The target was 2-haloalkanoic acid dehalogenase from Paenibacillus.

Target sequence: MLIDQAKEVVTVLRKKYKTGLITNGKTNIQYGKIDQIGMRNDFDIIIVSEEAGVKKPDPSIFEMACTALDVRSEECIYIGDHPMNDIEGAFRAGMETIWMQANQPWQDGLTAKPLHTIDQLSKLKELL

Starting nanobody (VHH), numbered sequentially along the chain: EVQLVESGGGLVQAGGSLRLSCVASGIDVSIYWLAWYRQPPGNERDWVATIFSRFLSYADSVKGRFTVSRDNAKNTLYLQMNSLEPEDTATYYCWDNRNDIWGQGTLVTVSS

Here is the predicted structure of the unmutated complex.
């Protein structure tokens, strides 16, 4: 169910936006997961931290994504569920953010101010 | 239309060196995210090195021994492998991230 919702949302958003995926992990594991859900071709760029040589929240991995998509960070919205790795990381790299509330509570001391906080990925079709 | 062709593999003794080539067509090696992977016999493909724009990265197992580079005029990616160990024995592939295209591979055998 969540996999179906994610693929539908990305398919809709790709009509209006360049899309990318940044994931921390080992290449074999992360590409295996992406292939299993059938989304390998749904992104204009996929960055796995092992093969990038840096990981979220390091700003370099977000810069790589912007370079690959030929956009500035100020033109980007980053959606993620991890308050530090995703939201604070992308915010410090100069992107706007949308926090997807899942299993991770918000952490004290973070500076990011998400444009939206959502609990369902399908909400992105309305907000974007 | 996008093709990657690896070459330069062979048999080499431990401590030796080899340089692998990956000739690209249909893409520009100067701007694309390209990587070297290797598949040891009976194992999964493992990431070796990435070159993308100004960014370079290497797997811990090859840092200091392998160097990735490119020749934009020849549209070719290189992997210089020094201080080779038997554990480096594998089929080496180049990979284009954007199009998810692999070459056919070139075999490197390192004997002790």
């Amino acid at each position: 169910m969540l996999i179906d919702q994610a693929k539908e949302v990305v398919t809709v958003l790709r009509k209006k936006y360049k899309t990318g995926l940044i994931t921390n992990g080992k290449t074999n594991i992360q590409y295996g997961k992406i292939d299993q859900i059938g989304m390998r071709n749904d992104f204009d760029i996929i960055i796995v931290s092992e093969e990038a040589g840096v990981k979220k929240p390091d700003p370099s991995i977000f810069e790589m994504a912007c370079t690959a998509l030929d956009v500035r960070s100020e033109e980007c919205i980053y959606i993620g569920d991890h308050p530090m790795n995703d939201i604070e990381g992308a915010f410090r790299a100069g992107m706007e953010t949308i926090w997807m509330q899942a299993n991770q509570p918000w952490q004290d001391g973070l500076t990011a101010k998400p444009l939206h906080t959502i609990d369902q990925l399908s909400k992105l079709k309305e907000l974007l | 239309e996008v093709q990657l062709v690896e070459s330069g593999g062979g048999l080499v003794q431990a401590g030796g060196s080899l340089r692998l080539s990956c000739v690209a067509s249909g893409i520009d090696v100067s701007i694309y995210w390209l990587a070297w992977y290797r598949q040891p016999p009976g194992n999964e493909r493992d990431w070796v090195a990435t070159i993308f724009s100004r960014f370079l990265s290497y797997a811990d197992s090859v840092k200091g021994r392998f160097t990735v580079s490119r020749d934009n005029a020849k549209n070719t990616l290189y992997l210089q492998m020094n201080s080779l160990e038997p554990e480096d024995t594998a089929t080496y592939y180049c990979w284009d991230n954007r199009n998810d295209i692999w070459g056919q591979g070139t075999l490197v055998t390192v004997s002790s």

All structures and outcomes below come from computational predictions assessed at the interface, not from measurements.

## Step 1: W33Y

The CDR1 mutation W33Y ranked worse than the starting design. Tryptophan had packed against target I47, E51, A52 and M64, whereas the tyrosine variant could not be placed reliably. The smaller ring may have filled this patch less well in this sequence. The start remained the running best.

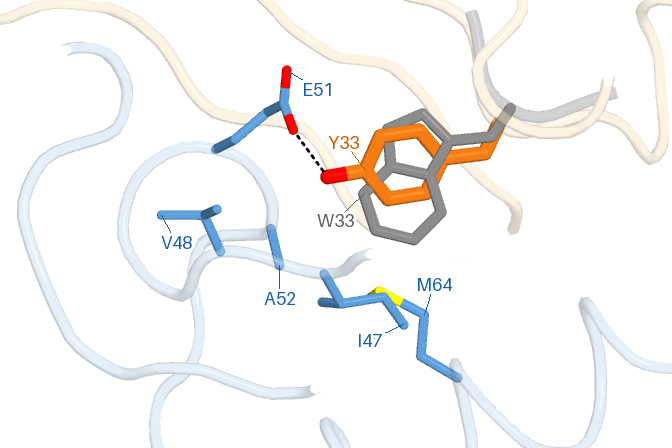
W33Y near target I47, E51, A52 and M64, with the old side chain in gray, the new one in orange and target residues in blue. Throughout, dashed lines are the polar contacts of just the one model drawn; the discussion ignores those that don't recur across predictions.

## Step 2: D100Y

In CDR3, D100Y was favored by the calculation and became the running best. Aspartate had formed a salt bridge with target R40. Tyrosine kept the packing on R40 and hydrogen-bonded to its backbone instead, suggesting that charge pairing was dispensable. Contacts also shifted elsewhere, with framework Y37 gaining packing on target T27 and E51.

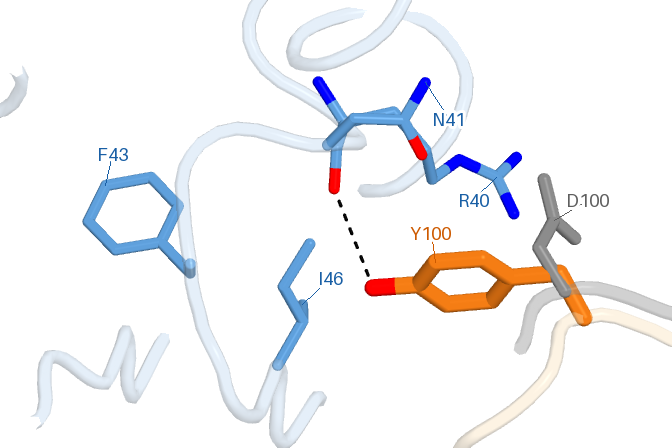
D100Y beside target R40, N41, F43 and I46.

## Step 3: T50S and N97P

T50S in CDR2 and N97P in CDR3 were together inferior by the score and were dropped. Serine preserved threonine's hydrogen bond to the target E51 backbone. Proline, which has no hydrogen-bond donor, lost asparagine's bonds to target Y31, E51 and the I46 backbone. That made N97P the likelier cause, although it was not tested alone.

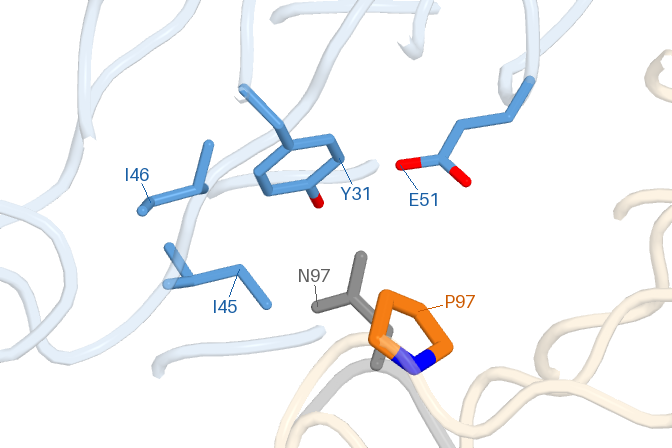
N97P among target Y31, I45, I46 and E51.

## Step 4: F52L and R98Q

Combining F52L in CDR2 with R98Q in CDR3 left the ranking about level, and neither was kept. Leucine covered the same target helix residues as phenylalanine: M64, T67 and A68. Glutamine reproduced arginine's hydrogen bond to the target A68 backbone, an interaction that needs no positive charge.

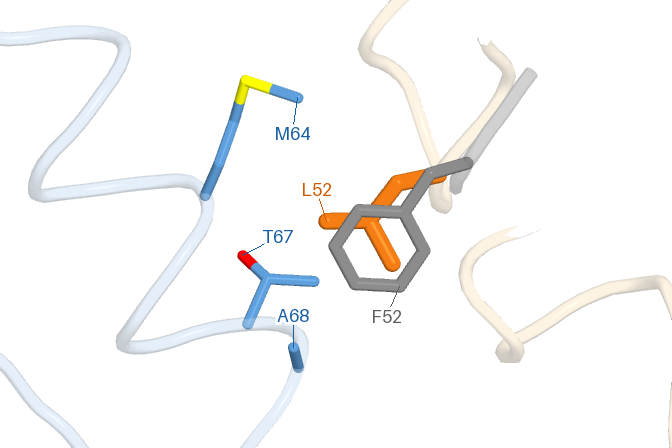
F52L against target M64, T67 and A68.

## Step 5: F52P, S53A and R54F

The CDR2 mutations F52P, S53A and R54F ranked far worse and were discarded. No dependable binding mode emerged. They removed the ring lying on target M64, T67 and A68, a serine grazing T67, and the arginine paired with target E63. Lost packing, lost charge or a loop distorted by proline could each have contributed.

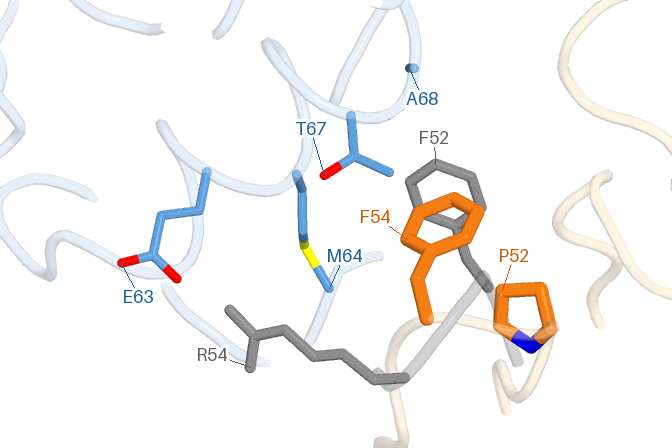
R54F and F52P, laid onto the earlier design's pose, near target E63, M64, T67 and A68.

## Step 6: F52I, R98T and Y100F

F52I, R98T and Y100F were computed to be strongly unfavorable, and the running best stood. The variant's position on the target was uncertain. Threonine may have been too short to reach the target A68 backbone, and phenylalanine lacked tyrosine's hydroxyl near target R40. Neither effect could be separated from that of the β-branched isoleucine.

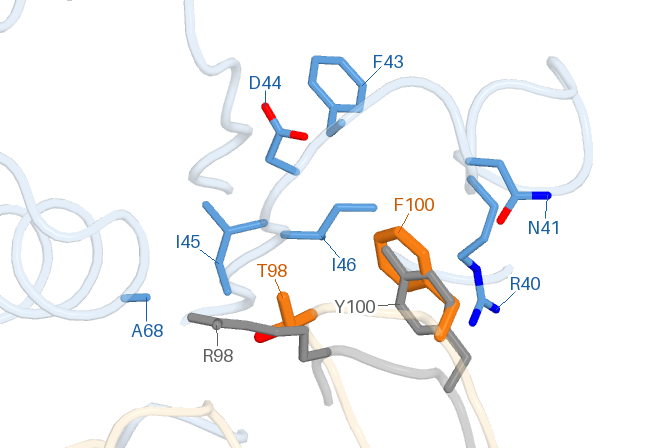
Y100F and R98T near target R40, N41, I45 and A68.

## Step 7: D28N, F52L and Y100N

The calculation disfavored the combination of D28N, F52L and Y100N, which was set aside. Binder position 28, in CDR1, made no stable contact either way, and leucine again preserved the helix packing. N100 hydrogen-bonded to target R40 but lost tyrosine's packing there. Binder Y37, W47 and W95 each lost a contact with target E51, perhaps outweighing gains by binder S57 and N97.

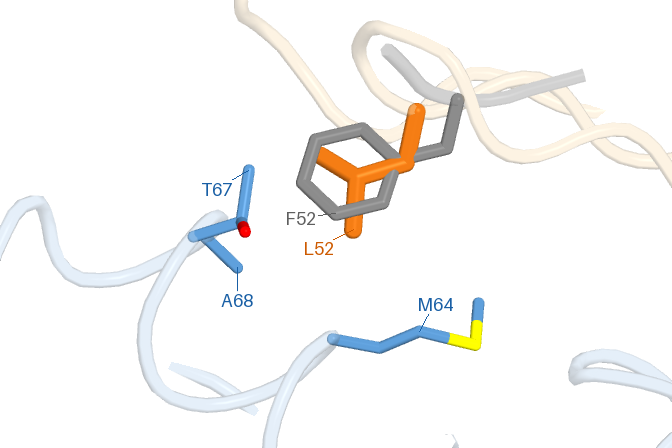
F52L beside target M64, T67 and A68.

## Step 8: T50G and Y100V

T50G with Y100V ranked far below the running best and was not retained. The model found no reliable arrangement for the complex. Glycine removed the hydroxyl next to the target E51 backbone, while valine offered neither tyrosine's reach nor its polar tip at target R40. Either loss might have been responsible.

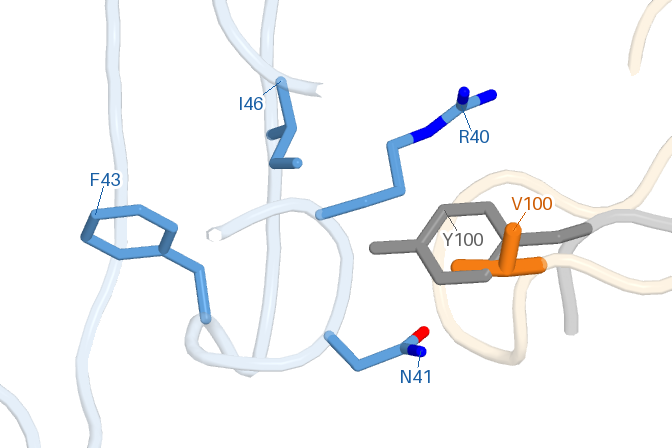
Y100V near target R40, N41, F43 and I46.

## Step 9: F52L

On its own, F52L was neutral by the score, so the running best kept phenylalanine. Both side chains packed on target M64, T67 and A68, suggesting that this patch needed hydrophobic cover but not an aromatic ring. The result also implied that R98Q had done little in step 4.

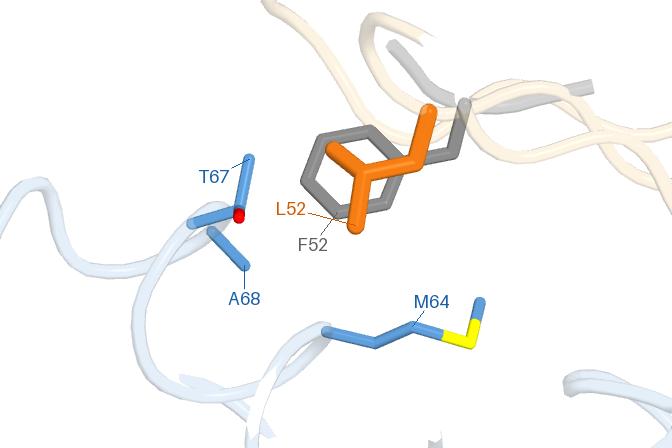
The single mutation F52L at target M64, T67 and A68.

## Step 10: W33Y, F52L and Y100N

Together, W33Y, F52L and Y100N ranked better and became the running best. Y33 gave up tryptophan's contacts with target I47, A52 and M64, but packed on I45 and E51 and hydrogen-bonded to E51. L52 held the helix contacts, while N100 only brushed target R40 and N41.

Contacts elsewhere shifted as in step 7, which pointed to Y33 as the useful difference, although that variant also carried D28N. Given step 1, any benefit from tyrosine apparently depended on the surrounding sequence.

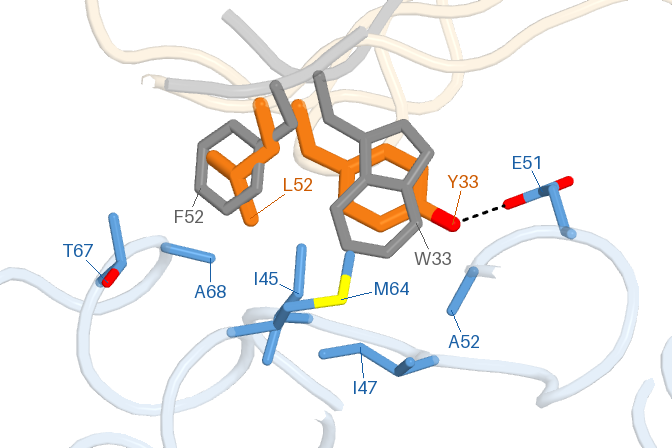
W33Y and F52L near target I45, E51, M64, T67 and A68.

## Step 11: Y33Q

Y33Q was far inferior by the score and was rejected. Glutamine retained the hydrogen bond to target E51 but lost the ring's packing on I45 and E51. The binder shifted, pulling L52 off target M64 and T67 and breaking the salt bridge from binder R54 to target E63. A hydrogen bond alone thus seemed insufficient here.

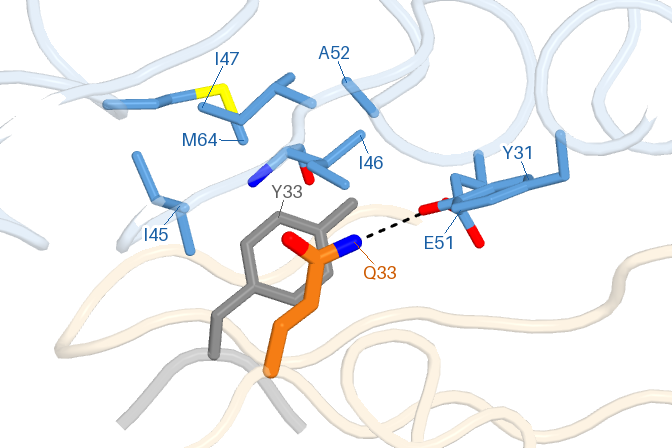
Y33Q among target I45, I47, E51 and M64.

## Step 12: T50S and N97F

Pairing T50S with N97F was strongly disfavored by the calculation, leaving the running best unchanged. The variant had no well-defined placement. N97 had packed on target I45 and hydrogen-bonded to the I46 backbone, a bond that the bulky phenyl side chain cannot form. Since serine had kept its contact in step 3, N97F was the more plausible cause.

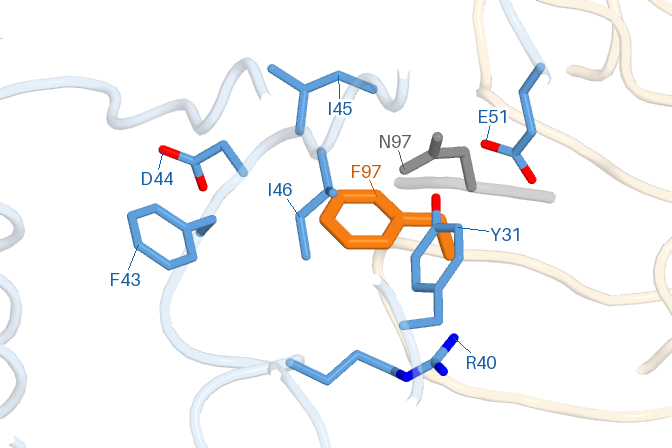
N97F near target Y31, I45, I46 and E51.

## Step 13: L52K

L52K ranked far worse and was not carried forward. Leucine had covered target M64, T67 and A68, and with lysine the complex could not be modelled with confidence. Placing a charge against this largely nonpolar helix face was probably costly.

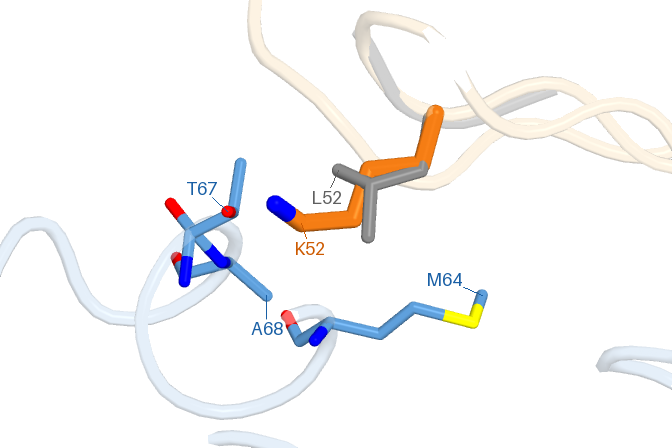
L52K, laid onto the earlier design's pose, at target M64, T67 and A68.

## Step 14: T50H and N100W

T50H and N100W were computed to be highly unfavorable as a pair and were dropped. No reliable complex resulted. Histidine may have crowded the site where threonine bonded to the target E51 backbone. Tryptophan also added bulk where asparagine had scarcely reached target R40 and N41, so the cause remained unresolved.

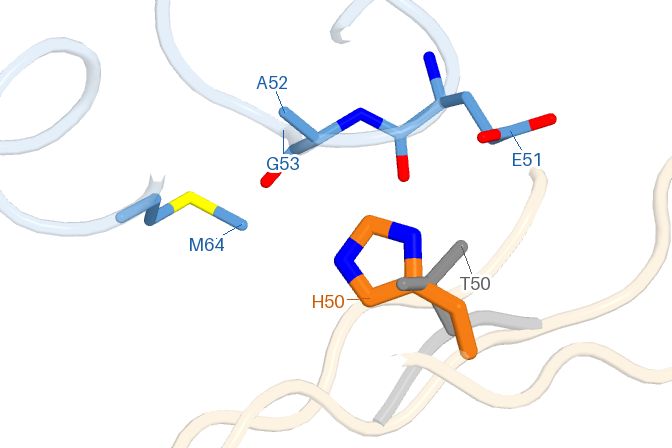
T50H, laid onto the earlier design's pose, near target E51, A52 and G53.

## Step 15: I31T and R98Q

I31T in CDR1 with R98Q was superior by the score and became the running best. Binder position 31 had no persistent contact before or after. R98 had by now only grazed target D44 and A68, whereas Q98 packed on I45 and A68 and restored the A68 backbone hydrogen bond. Having a contact to restore may explain the contrast with step 4, though an indirect effect of I31T was not excluded.

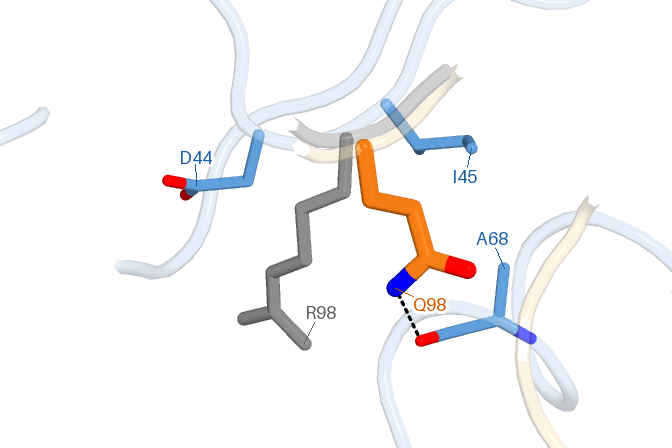
R98Q beside target D44, I45 and A68.

## Step 16: Y33H and N97G

Y33H with N97G ranked much worse, and the running best was retained. The binding mode became uncertain. Histidine shrank the ring lying on target I45 and E51, while glycine removed the side chain of a residue that had contacted target Y31, I45 and I46. Both changes plausibly weakened the same region.

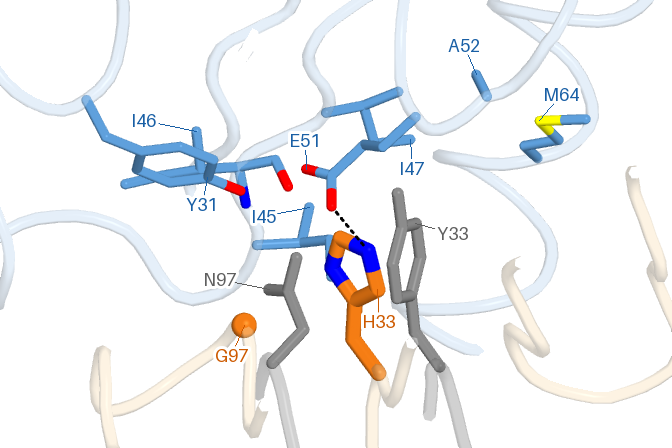
Y33H and N97G near target Y31, I45, I46 and E51.

## Step 17: S57N

The calculation strongly disfavored S57N in CDR2, and it was discarded. Serine had hydrogen-bonded to the target E51 backbone, whereas asparagine packed on target A52 and G53 without that bond. The larger amide probably could not match the geometry of the short hydroxyl.

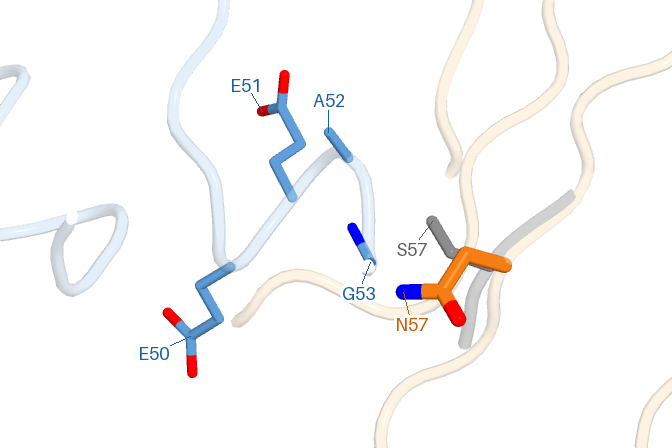
S57N beside target E50, E51, A52 and G53.

## The final design and the target's preferences

The best design overall came from step 15 and carried I31T, W33Y, F52L, R98Q and D100N. It ranked far better than the start, with a confidently predicted interface.

Final sequence: EVQLVESGGGLVQAGGSLRLSCVASGIDVSTYYLAWYRQPPGNERDWVATILSRFLSYADSVKGRFTVSRDNAKNTLYLQMNSLEPEDTATYYCWDNQNNIWGQGTLVTVSS

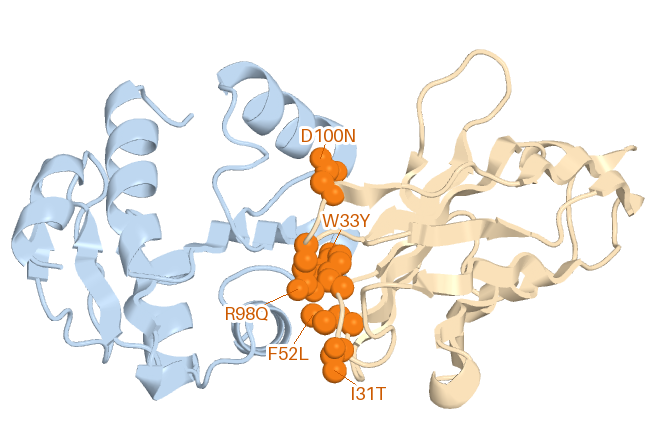
The final complex, with the target in pale blue, the binder in pale orange and side chains that differ from the start as orange spheres.

The predictions favored an interface centered on target E51. Binder Y33 and Y37 hydrogen-bonded to it, W47 and W95 packed against it, and the small hydroxyl residues T50 and S57 bonded to its backbone. Position 33 did best with both a ring and a hydrogen-bond donor, though only in a suitable surrounding sequence.

On the target helix bearing M64, T67 and A68, the calculations preferred leucine or phenylalanine at binder position 52, with R54 nearby pairing with target E63. In CDR3 they favored neutral amides, with N97 engaging target Y31, I45 and the I46 backbone, and Q98 reaching the A68 backbone. Position 100 needed no salt bridge and made no firm contact in the final design.

The predictions argued against lysine at binder position 52, glutamine at 33 and asparagine at 57. Replacing N97 with proline, phenylalanine or glycine, or T50 with glycine or histidine, also appeared unfavorable, although these were tested only alongside other mutations.